# A nanobody against a Sphingomonas CENP-V/GFA protein

The target is a CENP-V/GFA domain-containing protein from an unclassified Sphingomonas.

Target sequence: MTSPLSGSCHCGAVRVTIPAAPEYINDCNCSLCMTRGAIWGYFPPAAVTVAGETRNYVRADLPDPSLATHWCAVCGTTTHWLALDPGYDRMGGNMRLFDPADYAAVEIRPVDGRSWEG

Starting nanobody, numbered sequentially along the chain: QVQLVESGGGLVQAGGSLRLSCAASGFTDDGYITYWYRQAPGKEREWVAAISGYTGTTRYADSVKGRFTISRDNAKNTVYLQMNSLKPEDTAVYYCNVPDDPDIFHGGSYWGQGTQVTVSA

This is the structural model for those sequences.
Amino acid sequence: MTSPLSGSCHCGAVRVTIPAAPEYINDCNCSLCMTRGAIWGYFPPAAVTVAGETRNYVRADLPDPSLATHWCAVCGTTTHWLALDPGYDRMGGNMRLFDPADYAAVEIRPVDGRSWEG
Amino acid sequence: QVQLVESGGGLVQAGGSLRLSCAASGFTDDGYITYWYRQAPGKEREWVAAISGYTGTTRYADSVKGRFTISRDNAKNTVYLQMNSLKPEDTAVYYCNVPDDPDIFHGGSYWGQGTQVTVSA
């Protein structure tokens, strides 16, 4: 049995609560993920609480974008991503919001997202 | 390289059945969501059904509930759309769609070539 974990943006205005440490973390090297400074754990959205105001970005430069990344409206810290389809049952949490001890045992997978950028 | 190939379309009389297949290759795992869409001539593409590789959860558009069933065979990396009680208004090109792996953030999606379904009165 595991306890929920809580993380926050730099200024504390946005708090993300997850049910447990993720199965794995992806550390993607694409330009968006690198410049955001985010590493991603994945969860069903119904299991995650995001409290506080965020803003978002959709890659409108793509013909068929599928998700939006979110950041704290106050301090700019990247918090999570959500699919544009509200019925999509997966989301990403930026694990940097959490104490590193909370995910110390979790496998971090390097992901070569840069090679997929055209 | 990810590829999606639809098959199983054809001509069928109203009340009949067809089973569409979407065979996927090139994915690094099987934890992704597959959608079926359709597009009738002169109309916008519309969503039909979805199945999650993460949870197994299925969803359907109201127009097809109770008549269509989406399923997945993980061993064959293939998603099926069983279409029963077909109506002329189901006539369309049917496409399978897998959004780009959201774990990587590339933001696009993969589409098959489409398979024609024609339902005669």

No binding measurements enter this account; every structure and effect is predicted.

## CDR3 and the target's aromatic surface

The first mutant, P to I at nanobody position 102, should bind more tightly than the starting design, by prediction. The proline lies against the target's W81 and Y88, whereas the isoleucine only grazes target N26 and Y42. The nanobody's D101 takes over the W81 and Y88 contacts and hydrogen-bonds to Y88, so the benefit may come from letting CDR3 resettle. This becomes the working design.

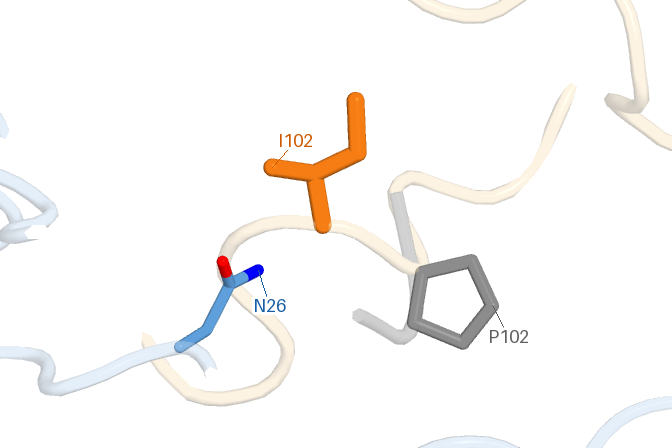
P to I at 102 near target N26, with the old side chain gray, the new one orange and target residues blue. In every panel, a dashed line is a polar contact in that particular model; the discussion ignores those that don't recur across predictions.

Next come P to Y at 99, D to P at 101, H to F at 106 and S to G at 109, and the computed call is strongly unfavorable. No reliable pose emerges. The substitutions remove side chains that pair with the target's R90, E117 and D64, but their effects cannot be separated.

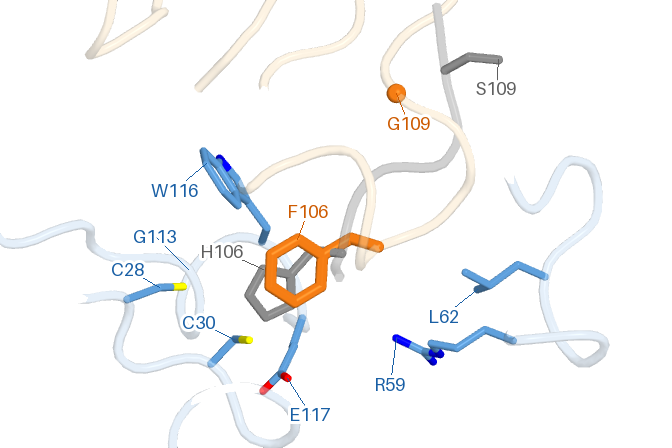
H to F at 106 and S to G at 109, with target C30, W116 and E117.

Here is what P to Y at 99 does alone: it lowers predicted affinity. The tyrosine keeps the proline's contact with target Y88 and adds S66, but the nanobody's D101 loses its hold on W81 and its hydrogen bond to Y88. The larger ring may disturb the neighboring loop.

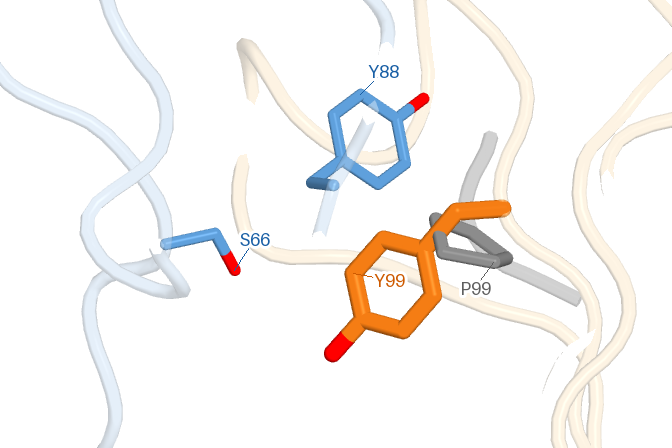
P to Y at 99, with target S66 and Y88.

A mutant with R to Y at 59, D to G at 101, I to L at 104 and Y to E at 110 is expected to bind far less tightly than the working design. It has no dependable pose. A plausible cause is the loss of salt bridges from the nanobody's R59 to target D85 and from its D101 to target R90.

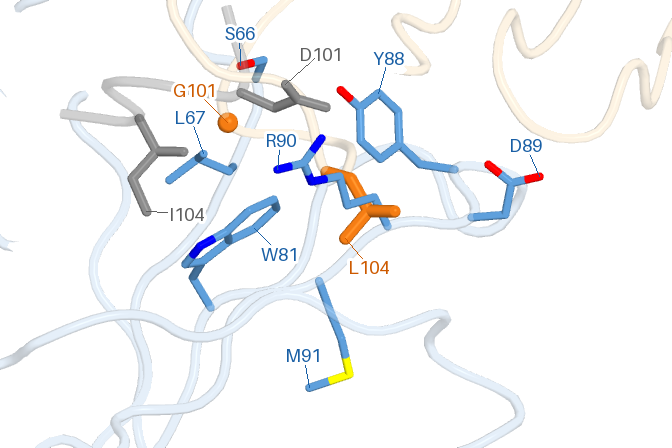
I to L at 104 and D to G at 101, with target L67, W81, Y88 and R90.

## Around the target's D85–R90 loop

For I to Q at 33, Y to W at 54 and P to L at 99, the prediction is favorable. Q33 in CDR1 and L99 in CDR3 both stay against target Y88. In CDR2, W54 gives up the tyrosine's hydrogen bond to target R90 but spreads over both R90 and Y88, as suits a broad ring beside an arginine and an aromatic. No single substitution can take the credit, and all three enter the working design.

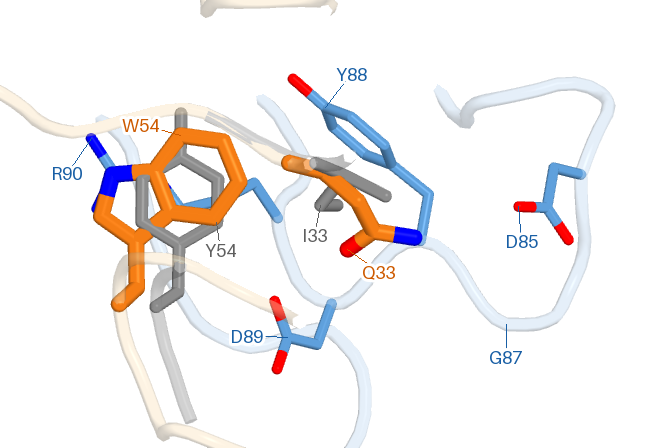
Y to W at 54 and I to Q at 33, with target G87, Y88, D89 and R90.

Combining S to K at 52, R to Y at 59 and H to W at 106 sharply lowers predicted affinity. The model cannot place this mutant with confidence. The original S52 hydrogen-bonds to target D89, R59 pairs with target D85, and H106 rests on target C30 and W116. Added bulk or the missing salt bridge could be responsible.

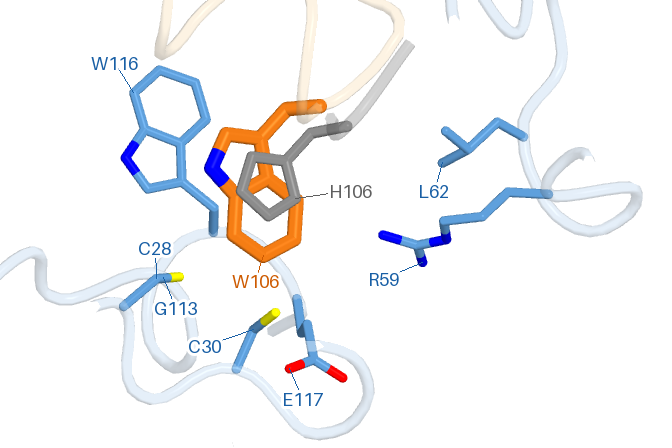
H to W at 106, with target C30, G113 and W116.

The mutant with Y to V at 35, W to F at 54, D to H at 101 and I to T at 104 should bind much more weakly in the model. The pose shifts. V35 cannot make the tyrosine's hydrogen bond to target D85, and H101 still reaches target R90 but without a salt bridge. The small, polar T104 leaves the largely hydrophobic patch around target L67, W81 and A83, while F54 slides toward target Y42–P44.

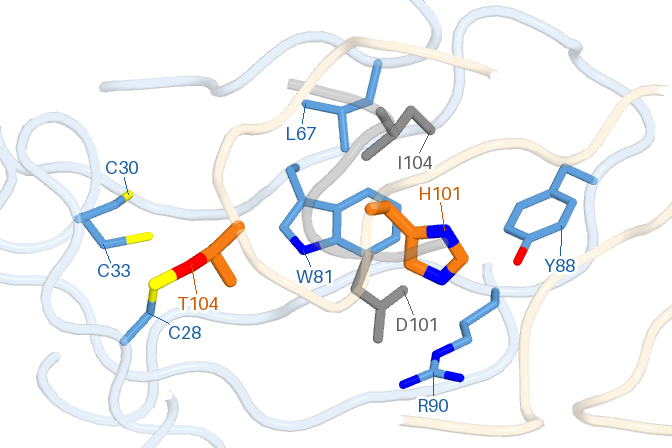
D to H at 101 and I to T at 104, with target L67, W81, Y88 and R90.

The computed verdict on Q to S at 33 is unfavorable. Serine still touches target Y88, but the nanobody's W54 moves off that ring toward target F43 and P44. A longer side chain at 33 may help hold this arrangement together.

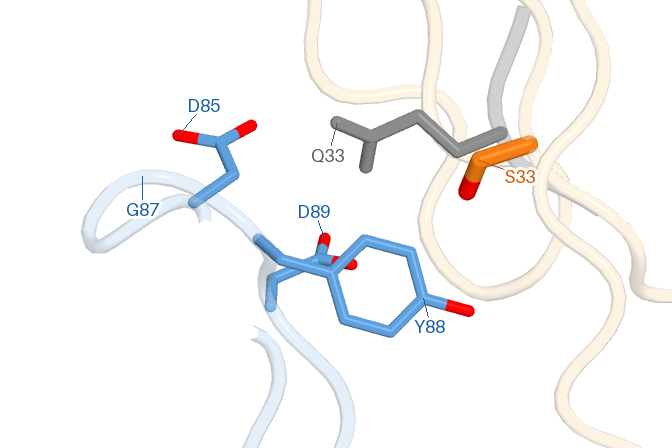
Q to S at 33, with target D85, G87, Y88 and D89.

Together, T to I at 57, R to H at 59, D to G at 101 and I to L at 102 cause a large drop in predicted affinity. No credible pose is found. T57 only brushes target D89, and I102 lies on target V111, so the likelier cause is again the removal of the salt bridges to target D85 and R90.

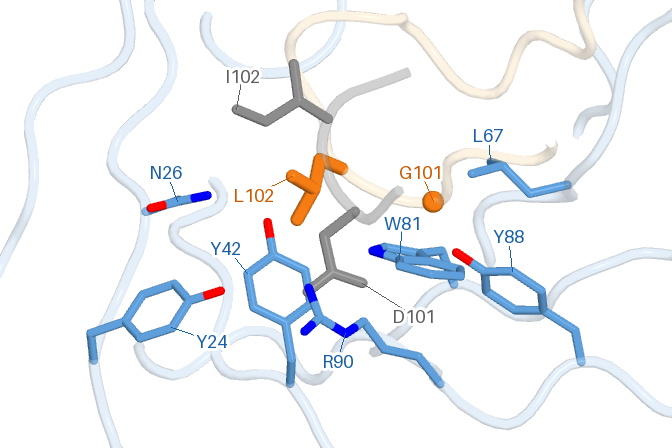
I to L at 102 and D to G at 101, with target Y42, Y88 and R90.

## CDR3 between the target's D64 and W116

The variant with G to D at 108 is predicted to bind less tightly than the working design. Glycine has no stable contact here, while aspartate reaches target L62, P63, the backbone of D64, and S66. Meanwhile the nanobody's D30 loses target Y24 and R109, and its W54 leaves Y88. Those losses, or an acid placed near target D64, may outweigh the new contacts.

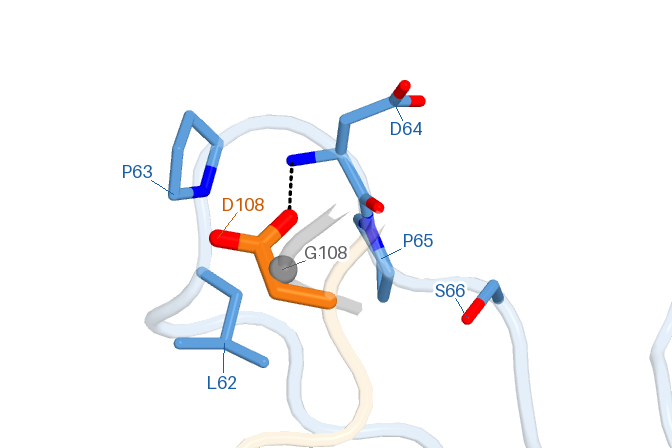
G to D at 108, with target L62, P63, D64 and S66.

With D to V at 103, H to F at 106, G to D at 108 and S to G at 109, the computed call is strongly favorable. V103 settles on target W116, which the aspartate hardly reached, and F106 covers target C30, G113 and W116. Nonpolar side chains suit this surface. G109 drops the serine's hydrogen bond to target D64, and D108 bonds to that residue backbone to backbone, despite their like charges.

All four join the working design. D108 is unfavorable alone, and F106 and G109 appeared in an earlier losing mutant, so context evidently matters and the gain belongs to the set.

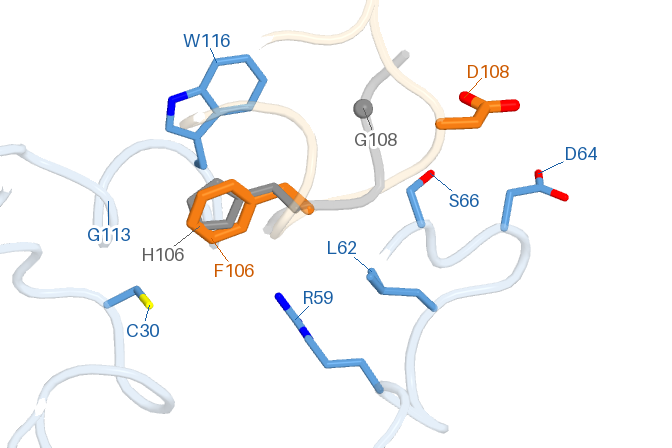
H to F at 106 and G to D at 108, with target C30, D64, G113 and W116.

## CDR3 packing and charge

Here is what F to L at 105 does: it leaves predicted affinity about the same. Leucine keeps target C33 and L67 and the backbone hydrogen bond to the target's R59, but loses W40 and W81. A smaller hydrophobe seems sufficient, though the working design keeps phenylalanine.

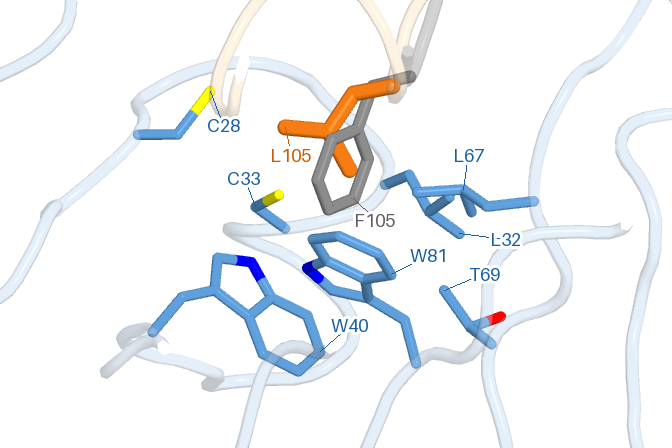
F to L at 105, with target C33, W40, L67 and W81.

The variant with D to N at 101 is expected to bind far less tightly. Asparagine is nearly the same shape and still lies against target Y42 and R90, but the salt bridge to R90 and the hydrogen bonding to Y88 disappear. The nanobody's D29 picks up R90 without making good the loss. This points to a need for negative charge at 101, and may help explain the earlier mutants that replace it.

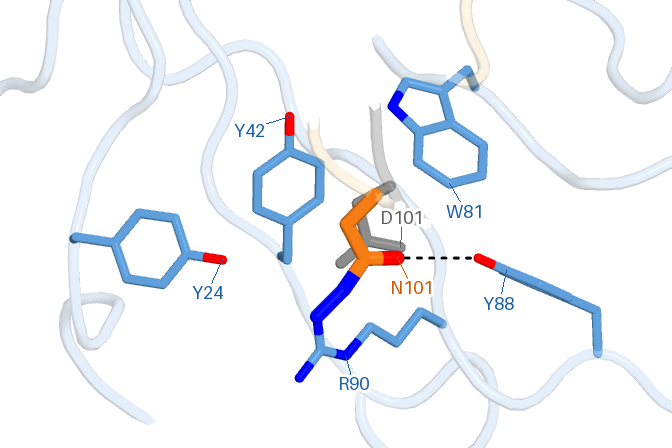
D to N at 101, with target Y42, Y88 and R90.

For Y to L at 110, the prediction is neutral. Both side chains rest on target W116, suggesting that the contact needs neither a ring nor a hydroxyl. Tyrosine stays.

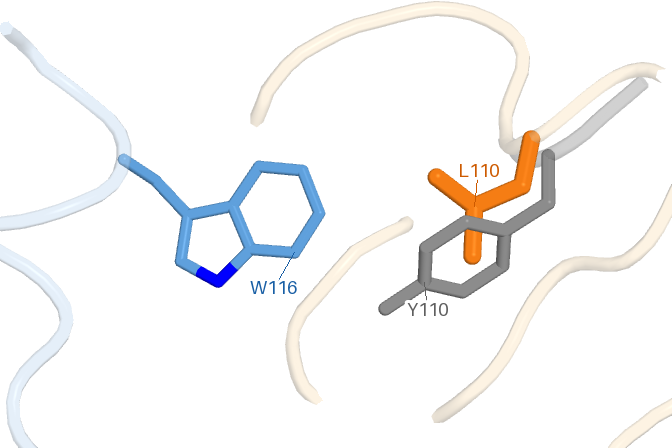
Y to L at 110, with target W116.

## CDR2 and CDR3 around the target's Y88

Changing R to Y at 59, L to Y at 99 and G to D at 107 lowers predicted affinity. Y59 only skims target G87 and D89, with no salt bridge to D85, and D107 keeps the glycine's backbone bond to target S66. Y99 gains a hydrogen bond to S66, but the nanobody's D100 and D101 lose theirs to Y88, echoing the earlier tyrosine at 99.

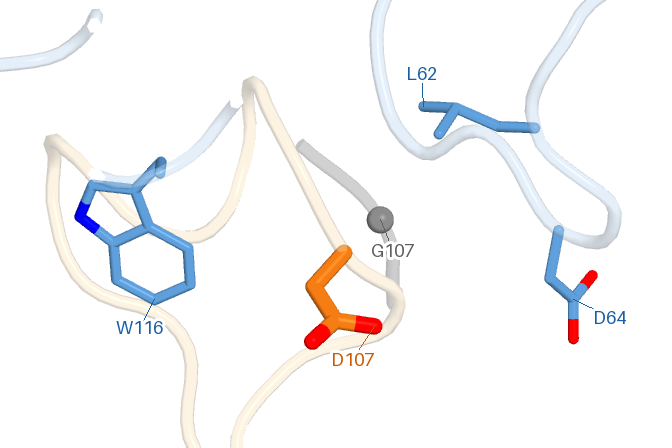
G to D at 107, with target L62, D64 and W116.

A mutant with T to R at 57, D to M at 101, I to V at 102 and I to M at 104 should, by prediction, bind much less tightly. R57 finds the backbone of target G87, but CDR3 rearranges. M101 abandons target R90 for the L67 and W81 patch that I104 occupied, M104 moves to target W116, and V102 turns toward target Y24 and Y42. The new packing apparently cannot replace the charged anchor.

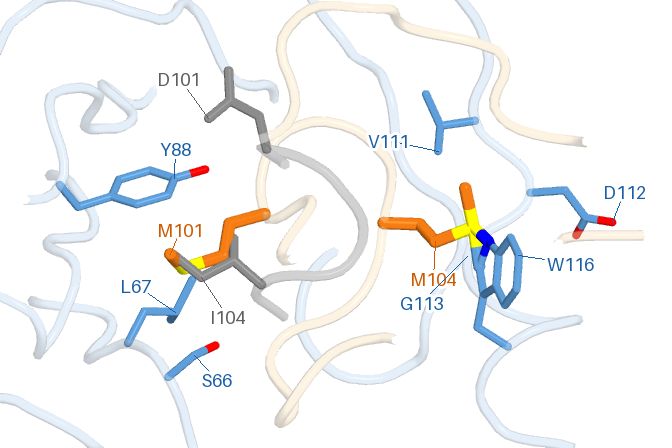
D to M at 101 and I to M at 104, with target L67, Y88 and W116.

## What the target wants

The best design carries Q33, W54, L99, I102, V103, F106, D108 and G109. Its interface is modelled with confidence, and it is predicted to bind far better than the starting nanobody.

Its sequence: QVQLVESGGGLVQAGGSLRLSCAASGFTDDGYQTYWYRQAPGKEREWVAAISGWTGTTRYADSVKGRFTISRDNAKNTVYLQMNSLKPEDTAVYYCNVLDDIVIFFGDGYWGQGTQVTVSA

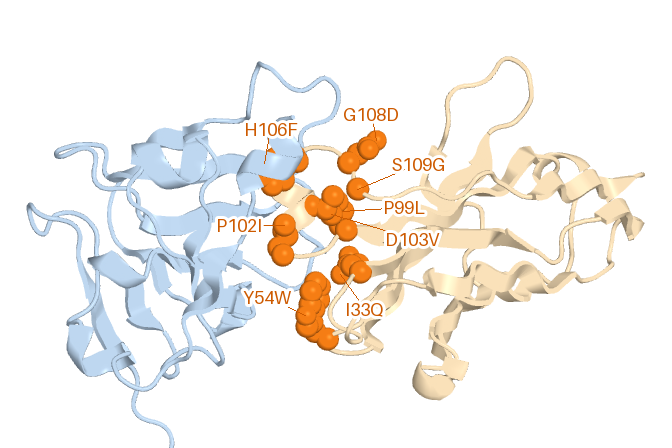
The final complex, with the target pale blue, the nanobody pale orange and the side chains that differ from the start as orange spheres.

The predictions favor a binder that grips the target's D85–R90 loop with polar partners. The clearest need is aspartate at 101, facing target R90 and Y88. The nanobody's R59 and Y35 engage target D85, and its S52 and T55 engage D89, though none is tested alone. Around target Y88, the favored set is glutamine at 33, tryptophan at 54 and leucine at 99.

Beyond that loop, the predictions favor a hydrophobic stretch from 102 to 106. I104 and F105 cover target L67 and W81, while I102, V103 and F106 gather around W116. Leucine is tolerated at 105 or 110, and aspartate at 108 is favored only in company with V103, F106 and G109.

The changes to avoid are loss of the charge at 101, tyrosine at 99 and serine at 33. Replacing the nanobody's R59 or I104 also looks risky, although that evidence comes only from combined substitutions.